The target is a bacterial tRNA-specific adenosine deaminase.

Target sequence: MFSDDYFMEIALNLAEEAAEDGEIPVGAVVVCRNRIIGKGRNQTEQFKDVTAHAEMLAITAATQYLGGKYLTDCTLYVTLEPCVMCAGALFWTQLGRLVIGAPDPKRGYSRIESLLLHPKTRLETGVLASESQDLLTKFFRRLRT

Starting binder: GVDPEAVFDAFAAYLMGKEDRSLNPVQLIAKKFGMTPDEVDEFQRENGDFFMAKMIEFMRANQ

Structure prediction before any mutation:
């Protein structure tokens, strides 16, 4: 049995790849029955597509793998709290479990003080949060120079 | 039956702050369209391709 830390670390490796490409360092994996069935990293600049967020790419790959659109038995690990729009997309997938690394007080879905997630979606936060935050801090520090 | 586009429009209004946010989206849809929460979940599953396509379209239009 693999832990939440294990899968979040894989998402963090994807976030680091995004940073190496000059993208905001966000990574995501979808896990079903202890298998990674979708991976994504932020690629909005590379694809010139505002929807190419890590979590969107991961859930699209996972849905394709499953031959459908139900993620009810799946967990999404994402290194940074999703924005309102991505959280809205997660609602439509009926995601079983969401595991978040670092909070995002500026753009995270939780700042709108709503119950936006599907009521059956289980939420875990703070998994490897320091590591996710350090990667973001390092990335944005470099942009300021 | 219930029109999936009308359901998505209610959800979109909810995302934009135009609906009661003390409700989760299942409760919102259930109340607005006269459904039980289980019926909302089933309706969502029956129309999943439509809703995901509408969500992606909405994201692109509102960036």
């Amino acid at each position: 049995m693999f832990s939440d830390d294990y899968f979040m670390e894989i998402a963090l490796n994807l976030a680091e790849e995004a940073a190496e490409d000059g993208e905001i360092p966000v990574g995501a994996v979808v896990v079903c029955r202890n298998r990674i069935i979708g991976k994504g990293r932020n690629q909005t600049e590379q694809f010139k597509d505002v929807t190419a967020h890590a979590e969107m790419l991961a859930i699209t790959a996972a849905t394709q793998y499953l031959g459908g659109k139900y993620l009810t038995d799946c967990t999404l690990y994402v290194t940074l709290e999703p924005c309102v729009m991505c959280a809205g997309a997660l609602f439509w997938t009926q995601l079983g479990r969401l595991v978040i690394g670092a909070p995002d007080p500026k753009r995270g879905y939780s700042r709108i003080e709503s119950l936006l997630l599907h009521p059956k979606t289980r939420l875990e936060t703070g998994v490897l949060a320091s590591e996710s935050q350090d990667l973001l801090t390092k990335f944005f520090r470099r942009l300021r120079t | 039956g219930v029109d999936p586009e009308a359901v998505f429009d209610a959800f979109a209004a909810y995302l934009m702050g135009k609906e009661d946010r003390s409700l989760n989206p299942v409760q919102l849809i259930a109340k607005k369209f006269g459904m039980t929460p289980d019926e909302v979940d089933e309706f969502q599953r029956e129309n999943g391709d439509f809703f995901m396509a509408k969500m992606i379209e909405f994201m692109r239009a509102n960036q």

Every structure and outcome here comes from computation, not from measurement.

## Trial 1: F51E

Problem: The binder's F51, on helix 3, rests against the target's W92. Relative to the starting design, our first parent, does F51E increase predicted binding, decrease it or leave it unchanged?

Solution: It decreases it sharply, and the variant cannot be placed reliably on the target. Glutamate is probably a poor partner for tryptophan's broad, greasy ring, and its charge is costly to bury.

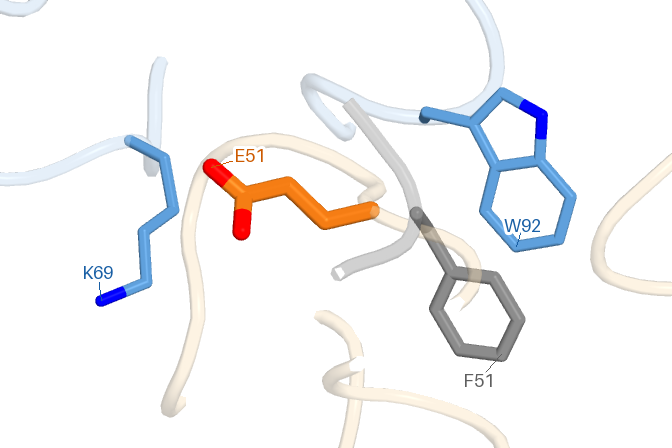
F51E overlaid on the parent's pose near target K69 and W92, with the old side chain gray, the new one orange and the target's residues blue. Each close-up shows one of several predicted models, with close polar atoms joined by dashes; the discussion ignores those that don't recur across predictions.

## Trial 2: F58I

Problem: Farther along helix 3, the binder's F58 lies against the target's M85. Would F58I hurt the predicted grip?

Solution: Yes, it is expected to weaken binding. I58 still reaches M85, so the contacts alone don't explain the drop. A flat ring may cover methionine better than a branched chain does.

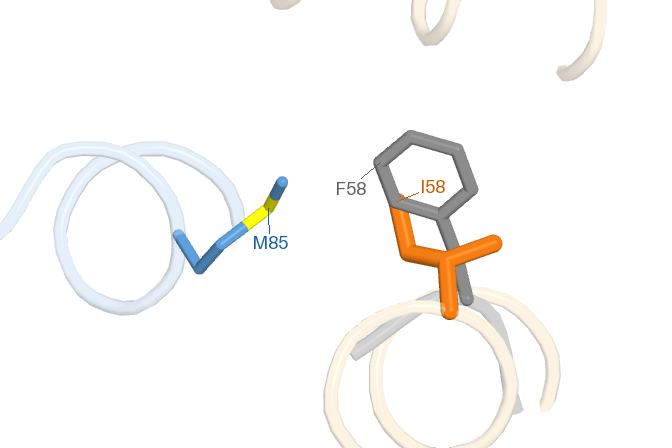
F58I beside target M85.

## Trial 3: F11Y, L15F, N24Q and F51A

Problem: On binder helix 1, F11 meets target G88, F91, W92 and L116, and L15 also meets L116. The binder's loop residue N24 touches target L115 and P119, and its F51 touches W92. With all four replaced, is the variant predicted to bind more or less avidly than the parent?

Solution: Far less avidly, with no dependable pose. Losing the ring at 51 while enlarging two helix 1 side chains could spoil the fit, but this trial cannot separate the effects.

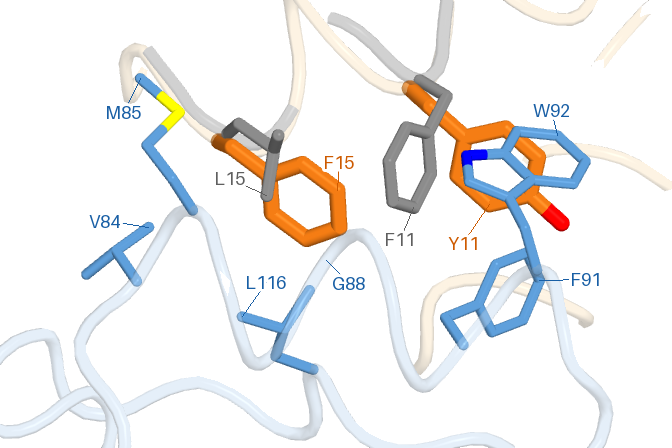
L15F and F11Y overlaid on the parent's pose, with target V84, M85, G88, F91, W92 and L116.

## Trial 4: M55V

Problem: The binder's M55 extends from helix 3 to target M85, G88, A89 and W92. Suppose we swap in valine. Is that a predicted upgrade?

Solution: No, a large downgrade. V55 keeps A89 and W92 but loses M85 and G88. Small target residues such as glycine and alanine leave room that long, flexible methionine can fill, and valine is probably too short.

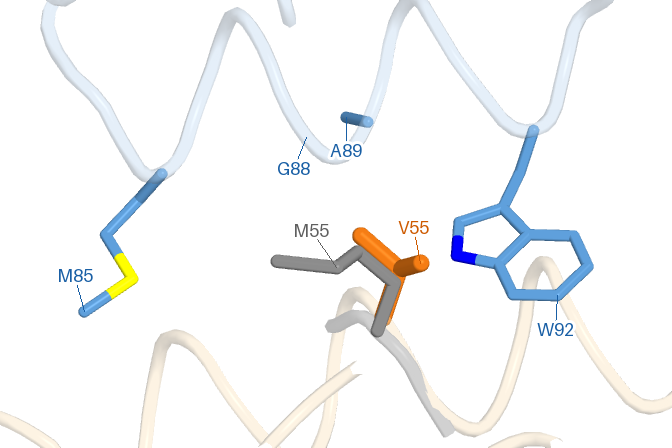
M55V among target M85, G88, A89 and W92.

## Trial 5: G48Q

Problem: The binder's G48, on helix 3, has no consistent contact with the target. How would you classify the predicted effect of G48Q: increased, decreased or unchanged binding?

Solution: Essentially unchanged. Q48 leans on target Y70, while the binder's R45 picks up packing against Q94 and its M52 against T93. These extra contacts apparently add little, and the parent stays.

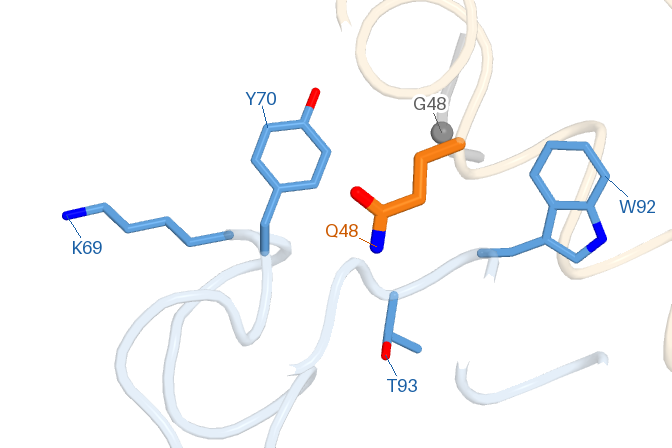
G48Q near target K69, Y70, W92 and T93.

## Trial 6: R21Q

Problem: From a binder loop, R21 hydrogen-bonds to the backbone of target I112. Would R21Q hurt the modelled grip?

Solution: No, predicted binding holds about steady. Q21 only grazes target E113, S114 and L115, while the binder's I29 settles against F91 and its R45 against Q94. The lost bond may be worth little because water can substitute for it. The replacement is not kept.

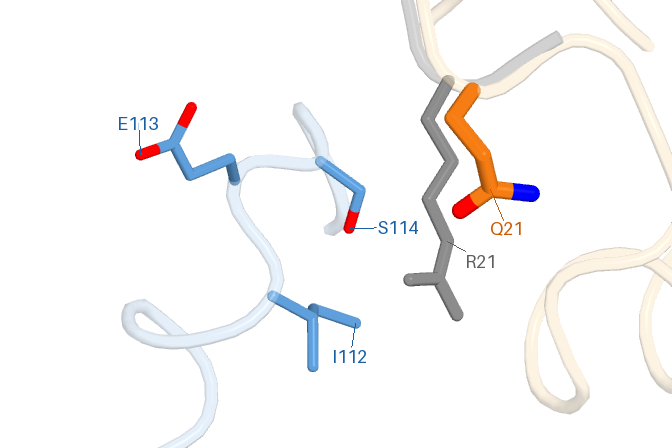
R21Q near target I112, E113 and S114.

## Trial 7: F8L

Problem: The binder's F8, on helix 1, presses against target W92. Is the F8L variant expected to bind more or less avidly than the parent?

Solution: Much less avidly. L8 has no lasting target contact, and the binder's M55 loses M85, although its I29 gains F91. Being hydrophobic seems insufficient here: reaching W92 probably takes a large ring.

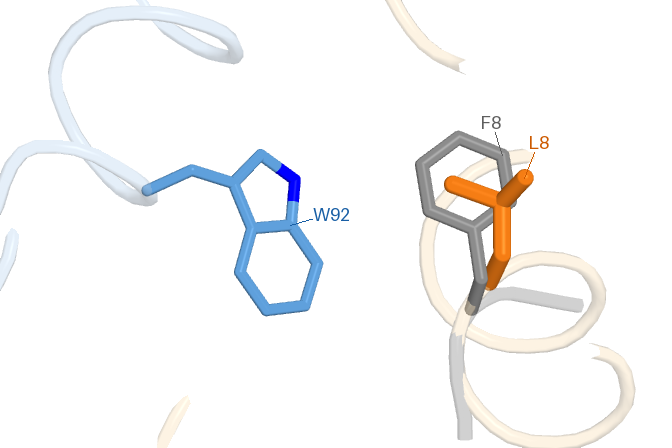
F8L beside target W92.

## Trial 8: F8L, Q44Y, R45M and F58V

Problem: The binder's F8 and F58 touch target W92 and M85, respectively. On helix 3, its Q44 lies against target F91, W92 and Q94, hydrogen-bonding to Q94 and the backbone of the other two. Its R45 rests on target Y70 and hydrogen-bonds to Y70 and Q94. Would these four replacements be a predicted upgrade?

Solution: No, a steep downgrade, and no convincing complex emerges. F8L is very costly alone and may be enough to explain this, so we learn little about the others.

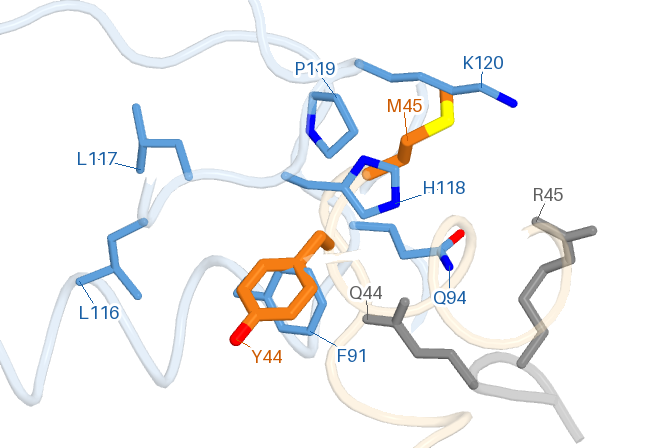
Q44Y and R45M overlaid on the parent's pose, with target F91, Q94 and L116 through K120.

## Trial 9: L15F

Problem: The binder's L15, on helix 1, nestles against target L116. With L15F alone, does predicted binding increase, decrease or stay unchanged?

Solution: It decreases greatly. F15 keeps L116 and adds target V84, M85 and G88, but the binder's F11 loses L116 and its N24 loses L115. The bigger ring seems to gain contacts by displacing its neighbours, and it may have contributed to trial 3's result.

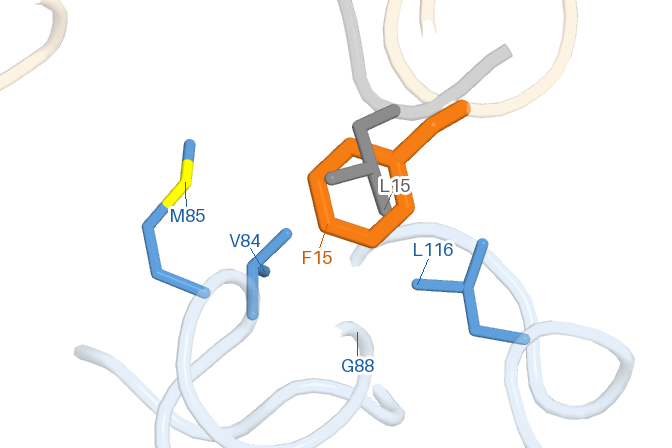
L15F among target V84, M85, G88 and L116.

## Trial 10: R21I, N24W, V26H and D41Q

Problem: The binder's R21 bonds to target I112, its N24 touches L115 and P119, and its V26, on helix 2, meets F91, H118 and P119. On helix 3, its D41 hydrogen-bonds to target Q94 and H118 and forms a salt bridge with K120. Would replacing all four hurt the predicted grip?

Solution: Yes, it is expected to weaken binding severely, leaving the pose uncertain. Crowding near P119 and the lost salt bridge are both plausible causes, but neither is tested alone.

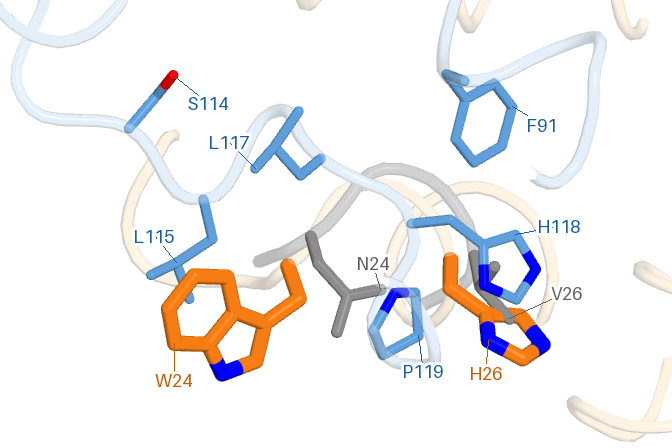
V26H and N24W overlaid on the parent's pose, with target F91, S114, L115, L117, H118 and P119.

## Trial 11: E46K

Problem: The binder's E46, on helix 3, makes no regular contact with the target. With its charge reversed by E46K, is predicted binding more or less avid?

Solution: About equally avid. K46 just brushes target Y70, and the binder's L15 gains a contact with V84. Position 46 probably lies too far from the target for its charge to matter. The parent stays.

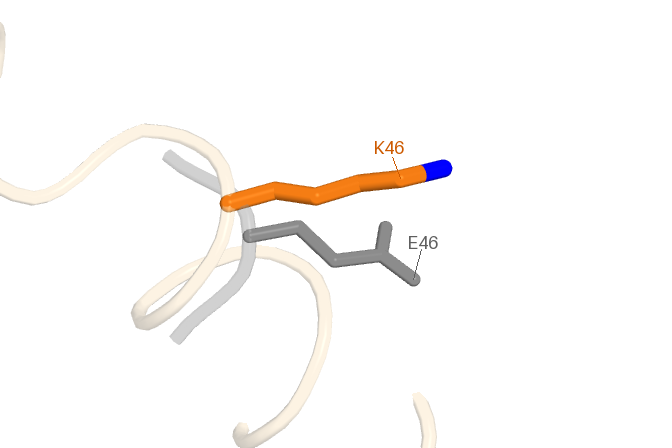
E46K, with no target residue close enough to be drawn.

## Trial 12: R21K, M52L, F58M and M59I

Problem: The binder's R21 bonds to target I112. Along helix 3, its M52 skims target A89, W92 and T93, its F58 meets M85, and its M59 lies against T51, M56 and M85. Suppose all four change. Is that a predicted upgrade?

Solution: No, a major downgrade. K21 loses the hydrogen bond and L52 skims only A89, but M58 and I59 keep their partners. The contacts don't account for so large a fall, though losing the ring at 58 echoes trial 2.

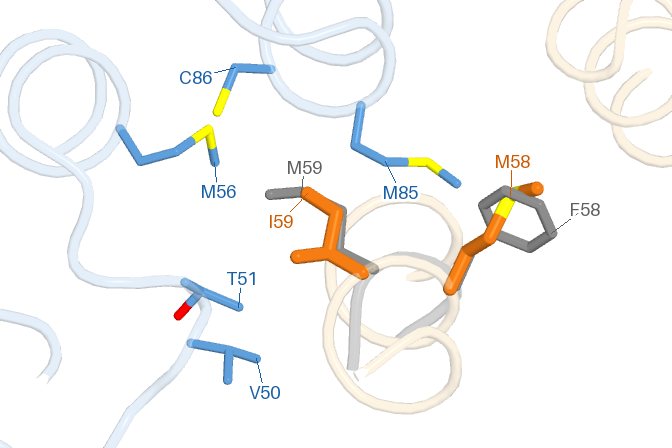
M59I and F58M near target V50, T51, M56, M85 and C86.

## Trial 13: R21L

Problem: Leucine's side chain cannot make the hydrogen bond that binder R21 offers the backbone of target I112. Does R21L increase predicted binding, decrease it or leave it unchanged?

Solution: It leaves it roughly unchanged. L21 has only glancing contact with target I112, E113 and L115. Since both glutamine and leucine are tolerated, the bond looks dispensable. The parent keeps R21.

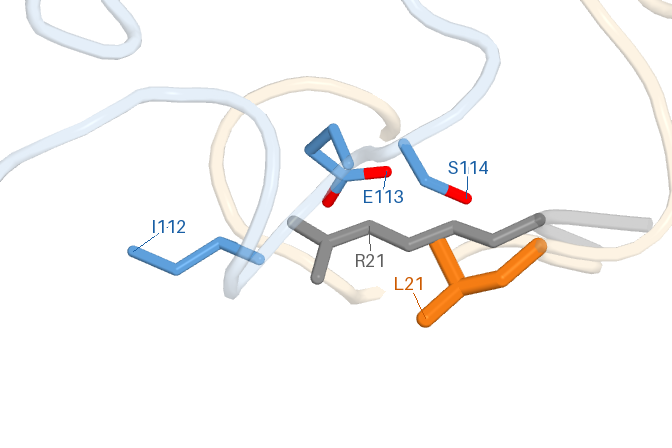
R21L near target I112, E113 and S114.

## Trial 14: Q44S

Problem: The binder's Q44, on helix 3, touches target F91, W92 and Q94, with hydrogen bonds to Q94 and the backbone of F91 and W92. Would Q44S hurt the modelled grip?

Solution: No, it is predicted to improve it. S44 keeps only the packing against W92, so the contacts don't explain the gain. Perhaps glutamine's bonds never repay the cost of burying and immobilising it, and small serine fits more easily. This variant becomes the parent.

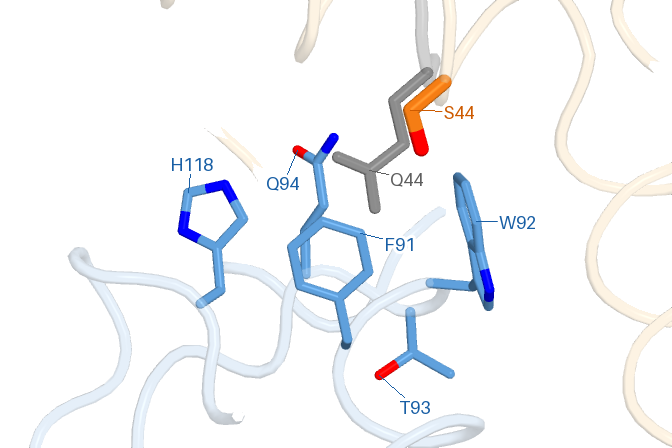
Q44S near target F91, W92, T93, Q94 and H118.

## Trial 15: P25D, R45Y, F51Y and M52L

Problem: The binder's P25, on helix 2, sits against target F91 and L116. Its R45 touches and hydrogen-bonds to target Y70 and Q94, its F51 meets W92, and its M52 now rests on A89. After these four replacements, is predicted binding more or less avid than the parent's?

Solution: Far less avid, with no trustworthy pose. P25D puts a charge against two hydrophobic side chains, making it a reasonable suspect, but the other replacements may share responsibility.

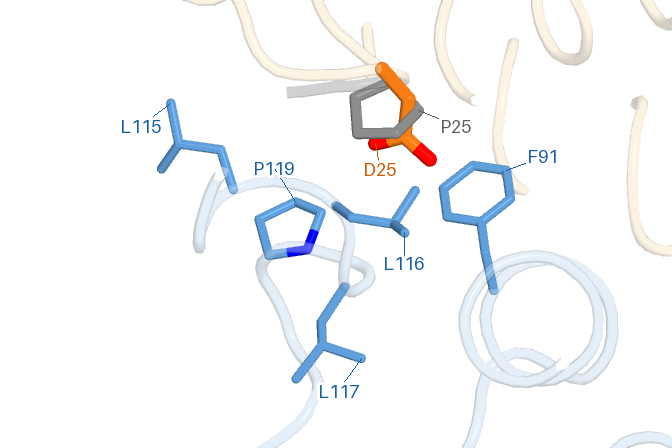
P25D overlaid on the parent's pose, with target F91, L115, L116, L117 and P119.

## Trial 16: S22M, F51Y, I56H and M59F

Problem: The binder's loop residue S22 grazes target L115. On helix 3, its F51 meets target W92, its I56 lightly touches T51 and M56, and its M59 lies against T51, M56 and M85. Would swapping all four be a predicted upgrade?

Solution: Yes, an upgrade. M22 still only grazes L115, and Y51 keeps W92. H56 now sits firmly against target T51 and M56, F59 adds H53 and C86 to methionine's partners, and the binder's M52 gains T93.

The rings at 56 and 59 probably fill this patch better, though no single replacement can be credited. F51Y is evidently tolerated here, so it seems unlikely to explain trial 15 alone. All four join S44 in the new parent.

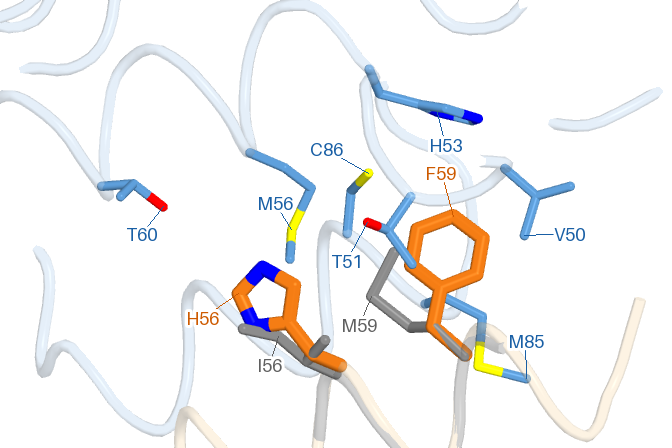
M59F and I56H near target V50, T51, H53, M56, T60, M85 and C86.

## Trial 17: F8Q, R21L, F59W and Q63N

Problem: The binder's F8 meets target W92, its R21 bonds to I112, and its F59 touches T51, H53, M56, M85 and C86. Its terminal Q63 rests on target V50. Do these replacements increase predicted binding, decrease it or leave it unchanged?

Solution: They decrease it heavily. Q8, L21 and N63 hardly reach the target. W59 hydrogen-bonds to the backbone of target V50 and adds packing on V50 and C83, but gives up M56 and C86. The binder's F58 loses M85, its M52 trades T93 for A89, and its R60 gains a hydrogen bond to T51.

Given trial 7, losing F8 is a likely contributor, and tryptophan may also be too bulky at 59. The parent stays.

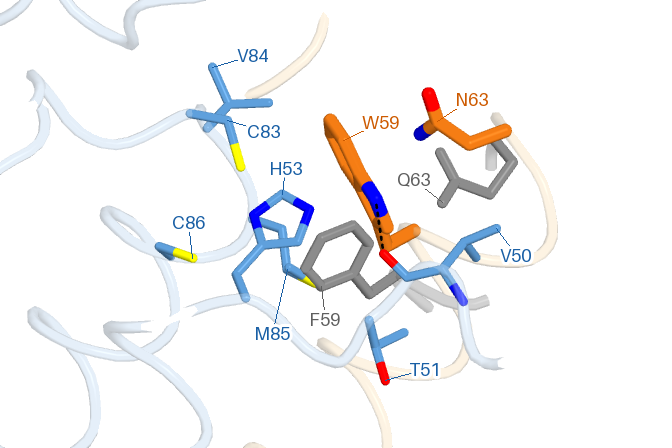
F59W and Q63N near target V50, T51, H53, C83, V84, M85 and C86.

## What this target wants

The best design comes from trial 16 and carries S22M, Q44S, F51Y, I56H and M59F. Its modelled interface is confident, and it is predicted to bind far better than the start.

Final binder: GVDPEAVFDAFAAYLMGKEDRMLNPVQLIAKKFGMTPDEVDEFSRENGDFYMAKMHEFFRANQ

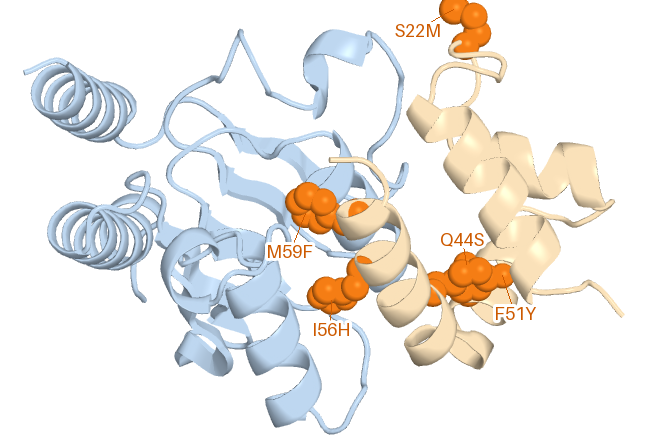
The final complex, with the target pale blue, the binder pale orange and the side chains that differ from the start as orange spheres.

The predictions favor close hydrophobic packing around the target's W92 and M85. On the binder, that means phenylalanine at 8 and 58, phenylalanine or tyrosine at 51, and a long methionine at 55. Small serine is preferred to glutamine at 44. Histidine at 56 and phenylalanine at 59, facing target T51 and M56, are favored as part of a combination.

Around target F91 and L116, the best model retains binder F11, Y14, L15, P25 and V26. It also keeps salt bridges from binder D41 to target K120 and from binder R60 to target D49, plus R45's hydrogen bonds to target Y70 and Q94. Of these residues, only L15 is tested alone. Binder positions 21, 46 and 48 tolerate the single replacements tried, with no clear predicted gain.

The predictions argue against shrinking binder positions 8, 55 or 58, putting glutamate at 51, or enlarging 15 to phenylalanine. Fit appears to matter more than sheer contact: L15F touches more of the target and is predicted to bind much worse, while Q44S touches less and is predicted to bind better.